Scientist: What is the target, and where does the binder sit?

Colleague: It is an AsnC/Lrp ligand binding domain-containing transcription regulator from Chloroflexota, possibly just one domain of it. The binder, an antibody Fv, is modelled across a patch of helices and the neighbouring strands and loops. Every structure and every effect on binding here is a computational prediction, not a measurement.

Scientist: The target sequence is: MKAYVLVVANPGATKAVYAALSEVKGVTACHEVMGPYDIVAEIDVEDLADVPPILSDHIRTIPGVESTTSLVTFPE

The starting VH and VL are: VH: EVQLVESGGGLVQPGGSLRLSCAASGFDVYEHAVHWVRQAPGKGLEWVAGILKLAGMTYYADSVKGRFTISADTSKNTAYLQMNSLRAEDTAVYYCARRERHGGNALSYWGQGTLVTVSS VL: DIQMTQSPSSLSASVGDRVTITCRASQDIFSFLAWYQQKPGKAPKLLISWKPPHLSGVPSRFSGSGSGTDFTLTISSLQPEDFATYYCQQDYSLRLTFGQGTKVEIK

Backbone model:
Amino acid sequence: MKAYVLVVANPGATKAVYAALSEVKGVTACHEVMGPYDIVAEIDVEDLADVPPILSDHIRTIPGVESTTSLVTFPE
Amino acid sequence: EVQLVESGGGLVQPGGSLRLSCAASGFDVYEHAVHWVRQAPGKGLEWVAGILKLAGMTYYADSVKGRFTISADTSKNTAYLQMNSLRAEDTAVYYCARRERHGGNALSYWGQGTLVTVSS
Amino acid sequence: DIQMTQSPSSLSASVGDRVTITCRASQDIFSFLAWYQQKPGKAPKLLISWKPPHLSGVPSRFSGSGSGTDFTLTISSLQPEDFATYYCQQDYSLRLTFGQGTKVEIK
């Protein structure tokens, strides 16, 4: 099961947020991007119920995260 | 290619201090979290501390908070554990460890360990 | 901190036996549990992460199950090289904690 988290970082915080996201459980890829978001993180979990605690406890709590937007994929 | 090598263990008296080093190769301690895990003789594993230098994040177990300080020197690619006010119960083999990014998400890389003995 | 309680603390078994080890968390840790194997004089080895697929070099006879507070490691057919101590570890909190360990001994 995959989810994509679109992250807006505070000014000057993108590299720090990228490093922290790369240590988050379930994060299988991180990409610094151009556009209205700064980072796209790919989360791969066995159970979609694991996604909300990752977001609330491990992503949104990273210093320098301003906002997150999540896109959850349907089962294949 | 990822390696972690601990050093600095030894015999120290109660109340004393000791600094452990975790020399890293194959990755940058600035950008990857490094953890210390200890094991008292004949006992189980106990996580001690973690650092992610780039993000300014440090974490400590309650048993060592206020006595131990984790740090990293990016120029030497080395993490440190400064242990103050040592007690007999701090006697253990100290391992440094790190997660595998983009795969395991748990502690997949471990050093060989360094022994700390706190004894009168 | 999240307390992790393993059961049993030790067990004796024969080659070919099915072995189960349980681990209970003091609070909901969702699926975020790992299992480690440790042999005397060696550093721990990550055996099961909470996220499949199975780790490289880990035999398929090892499997993990459970969620919430109750988790199980199963060895479907015990082999001579599996006599070791096994630890669970919650990976939900940034302040990691381990179970006290289960020693698996030859009968």

Numbering is sequential along each chain, with no antibody scheme. Binder residues carry VH or VL, and all others are the target's.

The first trial is D to E at position 91 of VL, in CDR-L3. The aspartate lies against target K25 and makes a backbone hydrogen bond with it. Is this variant worth pursuing?

Colleague: No, it is predicted to bind far worse, and the starting design remains the incumbent, our best so far. The variant cannot be placed reliably on the target. Since the charge is unchanged, I infer that the extra length fits poorly beside K25.

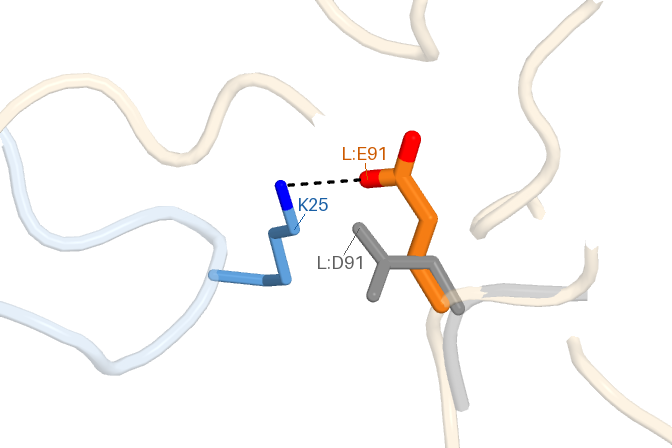
VL D to E at position 91 near target K25, with the old side chain gray, the new one orange and target residues blue. Each close-up shows one of several predicted models, with close polar atoms joined by dashes; the description keeps to bonds found in a majority of the models.

Scientist: Next is R to E at position 101 of VH, in CDR-H3. The arginine rests on S22 and forms a salt bridge with E23. Could this boost binding?

Colleague: No, predicted binding falls sharply, and no dependable arrangement of the complex emerges. A likely reason is repulsion between the new carboxylate and E23.

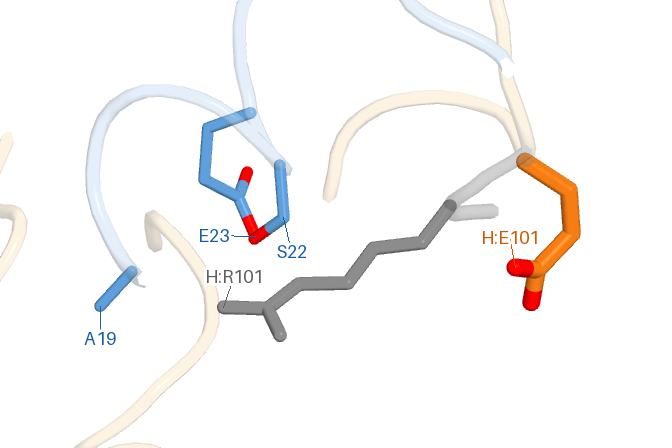
VH R to E at position 101, with target A19, S22 and E23.

Scientist: What affinity change is expected from S to A at position 93 of VL? That CDR-L3 serine only grazes H58.

Colleague: None to speak of, so the serine stays. Alanine grazes H58 too, while VH H102 loses its contact with A29. The hydroxyl seems to contribute little.

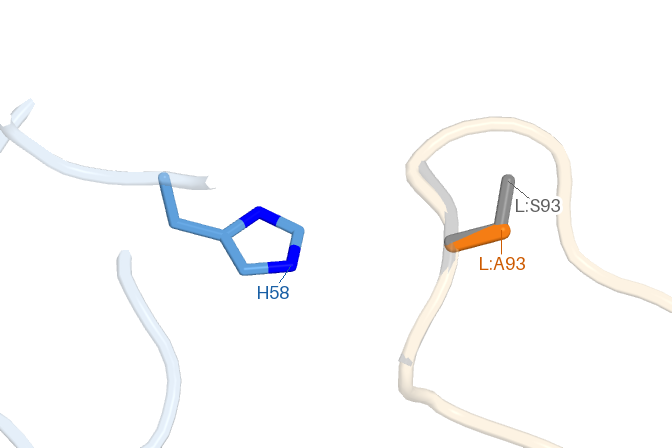
VL S to A at position 93, with target H58.

Scientist: Now a combination: E to S at position 31 and N to L at position 105 of VH, with D to N at position 91 of VL. VH E31, in CDR-H1, brushes A19 and E23, while VH N105, in CDR-H3, and VL D91 both meet K25. Stronger or weaker than the incumbent?

Colleague: Much weaker in the prediction, with no trustworthy placement. Removing a negative charge near K25 may hurt, but the mutations cannot be judged separately.

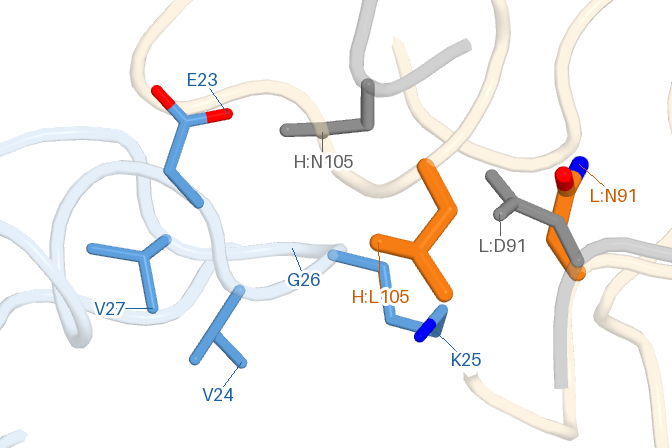
VH N to L at position 105 and VL D to N at position 91, laid onto the earlier design's pose, with target E23 through V27.

Scientist: Take A to G at position 55 of VH, in CDR-H2, where the alanine lightly touches A16 and A20. Which describes the variant better, a stronger binder or a weaker one?

Colleague: A weaker one, as modelled. Glycine keeps only a faint touch on A16, VH R101 loses its salt bridge, and VH H102 leaves A29. The added flexibility may unsettle the loop.

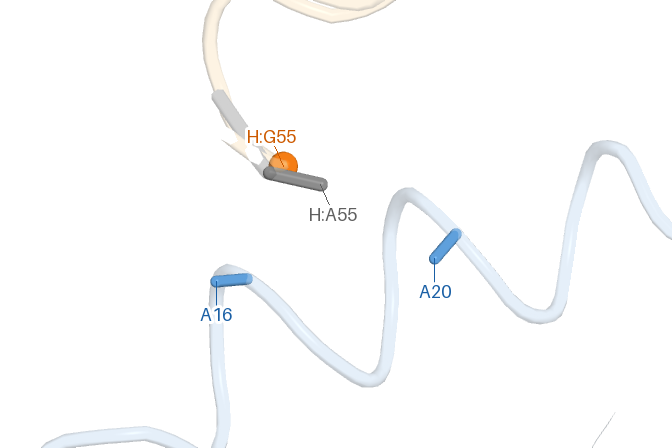
VH A to G at position 55, with target A16 and A20.

Scientist: Then H to T at position 102 of VH, in CDR-H3. The histidine lies over T28 and A29 and hydrogen bonds to the T28 backbone. If built, would this beat the incumbent?

Colleague: Probably not; it is predicted to fall short. Threonine holds no lasting contact, the VH R101 salt bridge goes, and VH N105 comes off K25. A short, branched side chain probably cannot reach across to the strand.

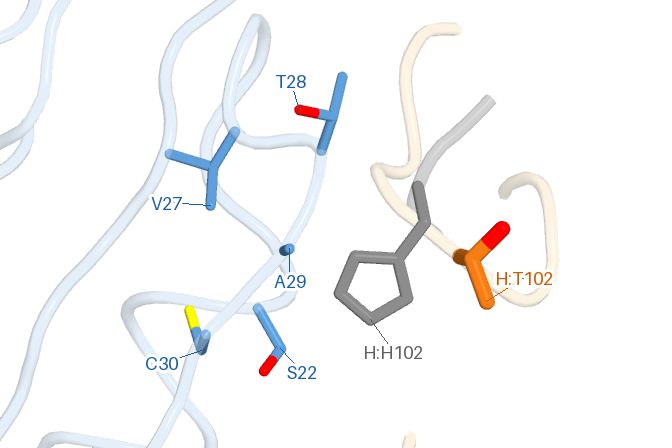
VH H to T at position 102, with target S22 and V27 through C30.

Scientist: VH R99, also in CDR-H3, puts its positive charge close to that of K25. Is R to Y at position 99 worth pursuing?

Colleague: No, computed binding is worse. Tyrosine finds no steady partner. VH L52 trades A19 for E23 and VL F32 gains P53, but VH A33 loses its backbone hydrogen bond to E23 and VH H102 no longer rests on T28. The arginine may support the surrounding loops despite its charge.

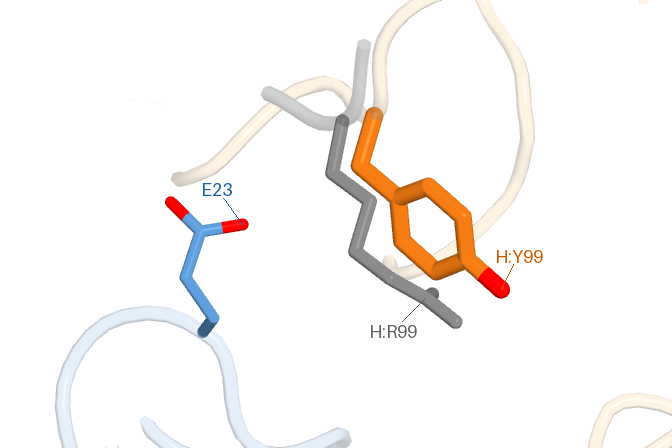
VH R to Y at position 99, with target E23.

Scientist: This trial changes VH alone: L to E at position 54, R to Y at position 101 and N to D at position 105. The CDR-H2 leucine covers K15 and A19, the arginine meets S22 and E23, and the asparagine meets K25. Could the set boost binding?

Colleague: No, it is expected to reduce it. Glutamate retains only A19, tyrosine skims S22 and E23, and aspartate has no stable contact. VH G103 gains a backbone hydrogen bond with V27, VH A55 settles on A20, VH L52 swaps A19 for E23, and VH H102 loses A29. Neither acid pairs with its nearby lysine, though no single mutation can be blamed.

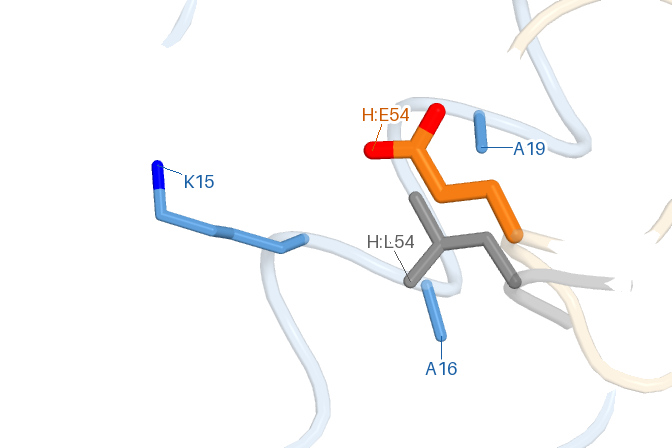
VH L to E at position 54, with target K15, A16 and A19.

Scientist: What affinity change is expected from H to F at position 102 of VH, replacing the histidine on T28 and A29?

Colleague: An increase, and this becomes the incumbent. Phenylalanine nestles among Y18, S22, V27, T28, A29 and C30, and its backbone hydrogen bonds with that of S22. VH R101 exchanges its salt bridge for a hydrogen bond to S22. The larger, nonpolar ring seems to fill the space between helix and strand, outweighing the lost bond to T28.

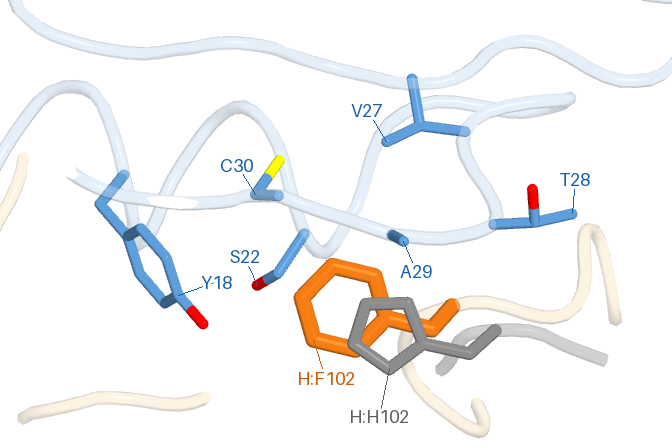
VH H to F at position 102, with target Y18, S22 and V27 through C30.

Scientist: On that design comes K to R at position 51 of VL, in CDR-L2, where the lysine leans on D44. Stronger or weaker?

Colleague: Neither; it is predicted to be about on par and is not kept. Arginine holds the contact and adds a salt bridge with D44. The cost of taking water away from both charges may cancel the gain.

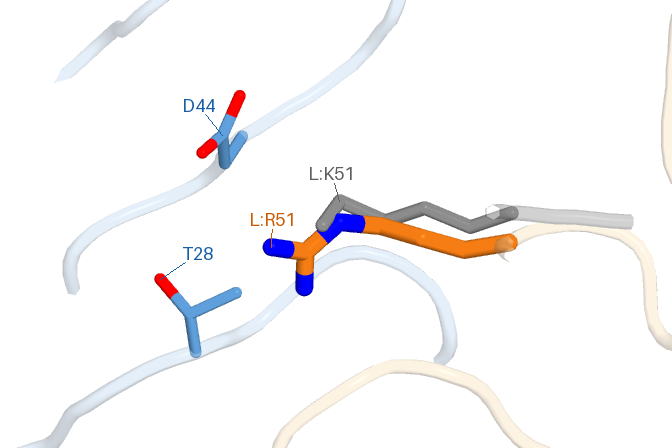
VL K to R at position 51, with target T28 and D44.

Scientist: VL S31, in CDR-L1, hydrogen bonds to D50. Is S to L at position 31 better described as strengthening or weakening?

Colleague: Weakening, by a large predicted margin. Leucine only brushes E46 and D50, while VL F32 loses D50 and VL P52 loses E46. A greasy side chain that cannot donate a hydrogen bond probably suits this acidic patch poorly.

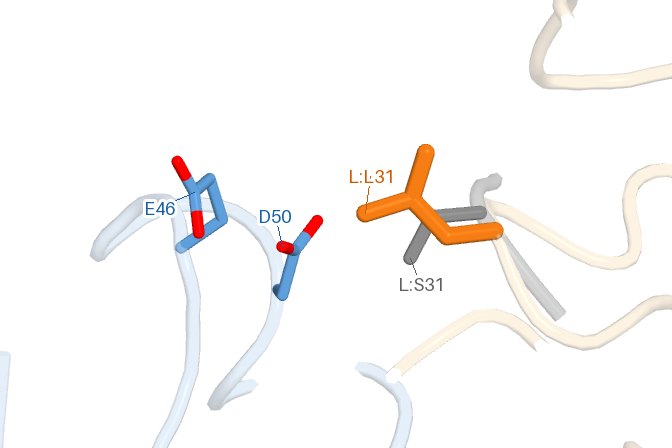
VL S to L at position 31, with target E46 and D50.

Scientist: Now R to H at position 99 of VH, with S to Y at position 31 and F to I at position 32 of VL. The arginine is near K25, the serine bonds to D50, and the phenylalanine spans K25, D50 and I54. Would this beat the incumbent if made?

Colleague: Probably not; it is computed to fall far short. Histidine hydrogen bonds to E23 and tyrosine to D50, but isoleucine keeps only K25. Elsewhere the binder gains contacts with V27 and H58 and loses others with A16, V45 and P63. Losing the VL F32 ring is a plausible cost, though it is not isolated.

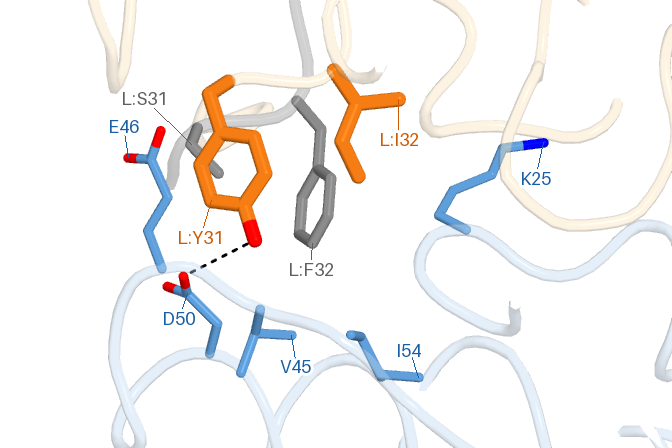
VL F to I at position 32 and S to Y at position 31, with target K25, V45, E46, D50 and I54.

Scientist: In the incumbent, VH R101 rests against S22 and hydrogen bonds to it. Is R to P at position 101 worth pursuing?

Colleague: Yes, it is predicted to bind better and is carried forward. Proline only skims S22 and E23, so contacts do not explain the gain. Its ring restricts the backbone, which might hold VH F102 in place.

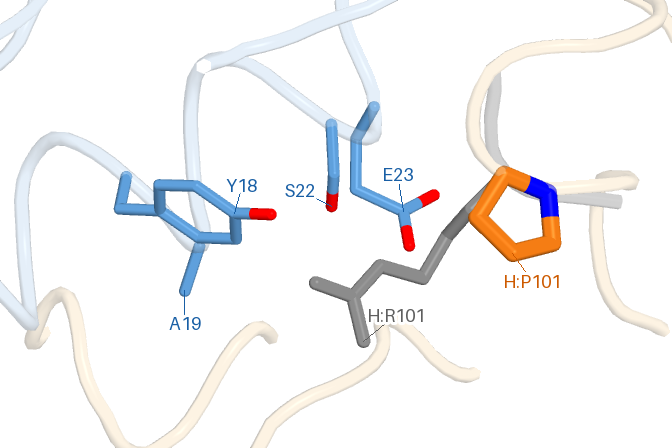
VH R to P at position 101, with target Y18, A19, S22 and E23.

Scientist: Next are F to L at position 102 of VH, with W to F at position 50 and D to Y at position 91 of VL. VH F102 sits between helix and strand, VL W50 in CDR-L2 covers K25, G26 and V45, and VL D91 meets K25. Could these boost binding?

Colleague: No, modelled binding drops steeply. Leucine reaches only T28 and A29, the new phenylalanine touches V45 and E46, and tyrosine meets K25 without the backbone bond. VL L94 leaves H58, and fresh contacts from other residues to E23, D50 and H58 do not compensate. Each mutation gives something up, so all may contribute.

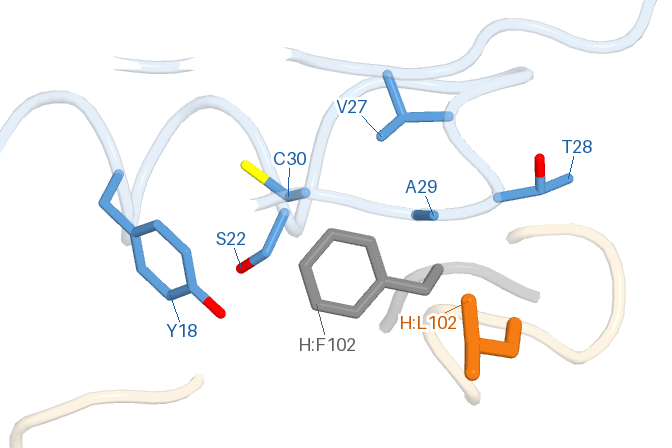
VH F to L at position 102, with target Y18, S22 and V27 through C30.

Scientist: VH N105 lies against K25. What is the expected affinity change for N to P at position 105?

Colleague: A decrease. Proline makes no persistent contact, and VL W50 loses V45. At this point in the loop, a constrained backbone may impose an unhelpful shape.

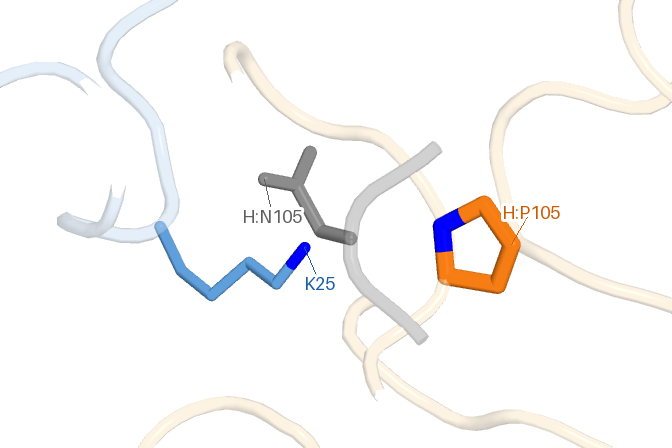
VH N to P at position 105, with the old binder laid onto the new pose, near target K25.

Scientist: Consider E to T at position 31 and T to I at position 58 of VH, plus K to R at position 51 of VL. The glutamate grazes A19 and S22, the CDR-H2 threonine has no regular contact, and the lysine leans on D44. Stronger or weaker?

Colleague: Stronger by prediction, so all three enter the incumbent. VH T31 just brushes A19, VH I58 stays out of steady contact, and VL R51 now rests on T28. Those contacts hardly explain it. The arginine alone was neutral in an earlier design, so the VH mutations or the combination may be responsible.

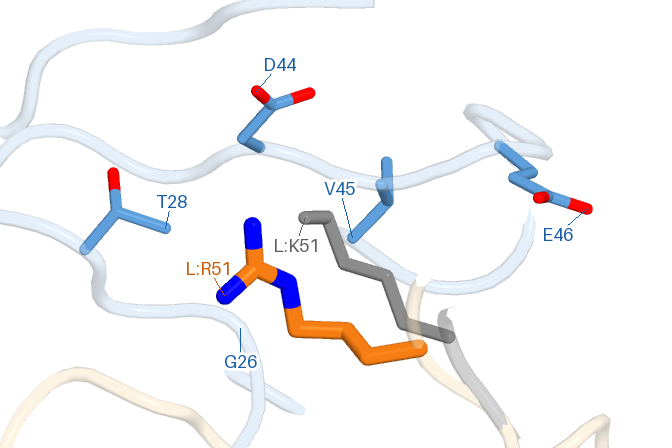
VL K to R at position 51, with target G26, T28 and D44 through E46.

Scientist: VH G104, in CDR-H3, passes lightly over V24 through V27. Does G to N at position 104 make a stronger binder or a weaker one?

Colleague: Neither; computed binding is about equivalent, and glycine stays. Asparagine adds a hydrogen bond to the G26 backbone, perhaps offset by strain where glycine fits easily.

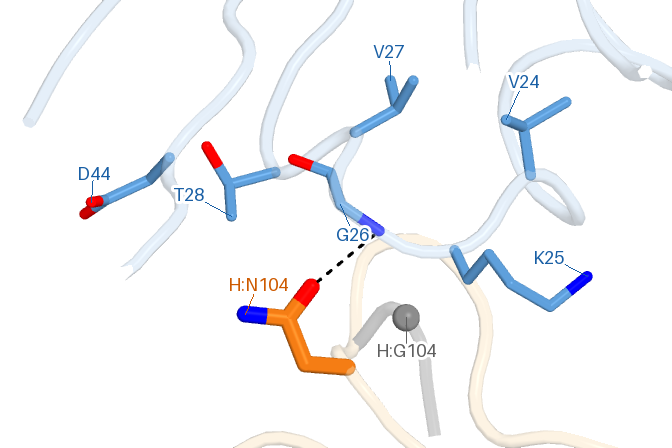
VH G to N at position 104, with target V24 through T28 and D44.

Scientist: Then F to I at position 102 of VH, with F to Y at position 32 and L to V at position 94 of VL. VH F102 bridges helix and strand, VL F32 spans K25, D50 and I54, and VL L94 in CDR-L3 rests on H58. If built, would it beat the incumbent?

Colleague: Probably not; the prediction is far worse. Isoleucine retains just S22 and T28, tyrosine loses D50, and valine scarcely reaches H58. VL Y92 gains P53, while VL W50 loses V45. Thinner packing at several sites is the likely cause, with no one mutation singled out.

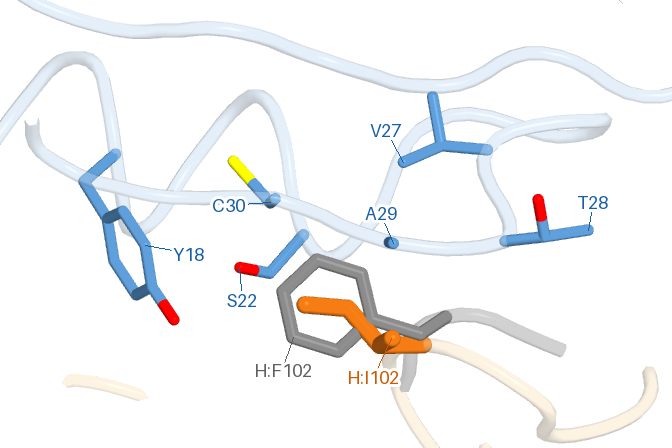
VH F to I at position 102, with target Y18, S22 and V27 through C30.

Scientist: Which design is best overall?

Colleague: The incumbent carrying VH T31, I58, P101 and F102, together with VL R51. It is predicted to bind far better than the start, with a confidently modelled interface. Its sequences are: VH: EVQLVESGGGLVQPGGSLRLSCAASGFDVYTHAVHWVRQAPGKGLEWVAGILKLAGMIYYADSVKGRFTISADTSKNTAYLQMNSLRAEDTAVYYCARREPFGGNALSYWGQGTLVTVSS VL: DIQMTQSPSSLSASVGDRVTITCRASQDIFSFLAWYQQKPGKAPKLLISWRPPHLSGVPSRFSGSGSGTDFTLTISSLQPEDFATYYCQQDYSLRLTFGQGTKVEIK

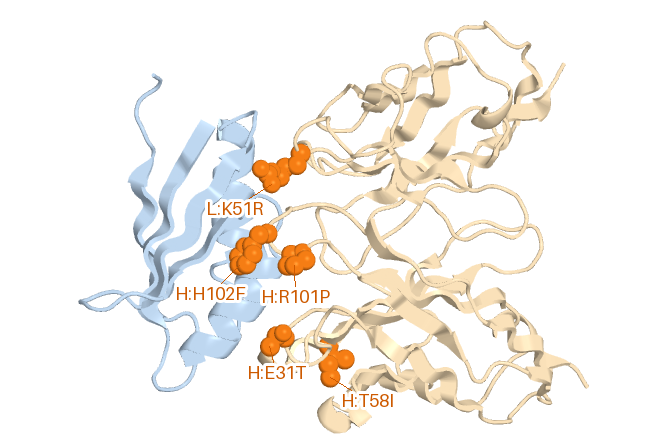
The whole final complex, with the target pale blue, the binder pale orange and side chains that differ from the start as orange spheres.

Scientist: So what does this target want from a binder?

Colleague: The predictions favor a nonpolar aromatic ring at VH position 102, between target Y18 and S22 and the T28 strand, with proline just before it. Around K25 they favor keeping the aromatic VL F32 and VL W50, the short acidic VL D91, and VH N105, though the tryptophan is changed only in combination. D50 is suited by a hydrogen bond donor such as VL S31. VH A55 and VH R99 are worth keeping too.

The rest of the modelled interface has VH A33 bonding through its backbone to E23, VH L52 and VH L54 on the alanine-rich helix, and VH M57 on P63. VL F30 covers P53, VL Y92 hydrogen bonds to D57 and H58, and VL L94 lies on H58.

The predictions argue against an acid at VH position 101, a longer acid at VL position 91, leucine at VL position 31, proline at VH position 105, and smaller branched residues at VH position 102. An added salt bridge or hydrogen bond does not by itself raise predicted affinity here. The clearest gains come with broad aromatic packing and, plausibly, a backbone that holds the ring in place.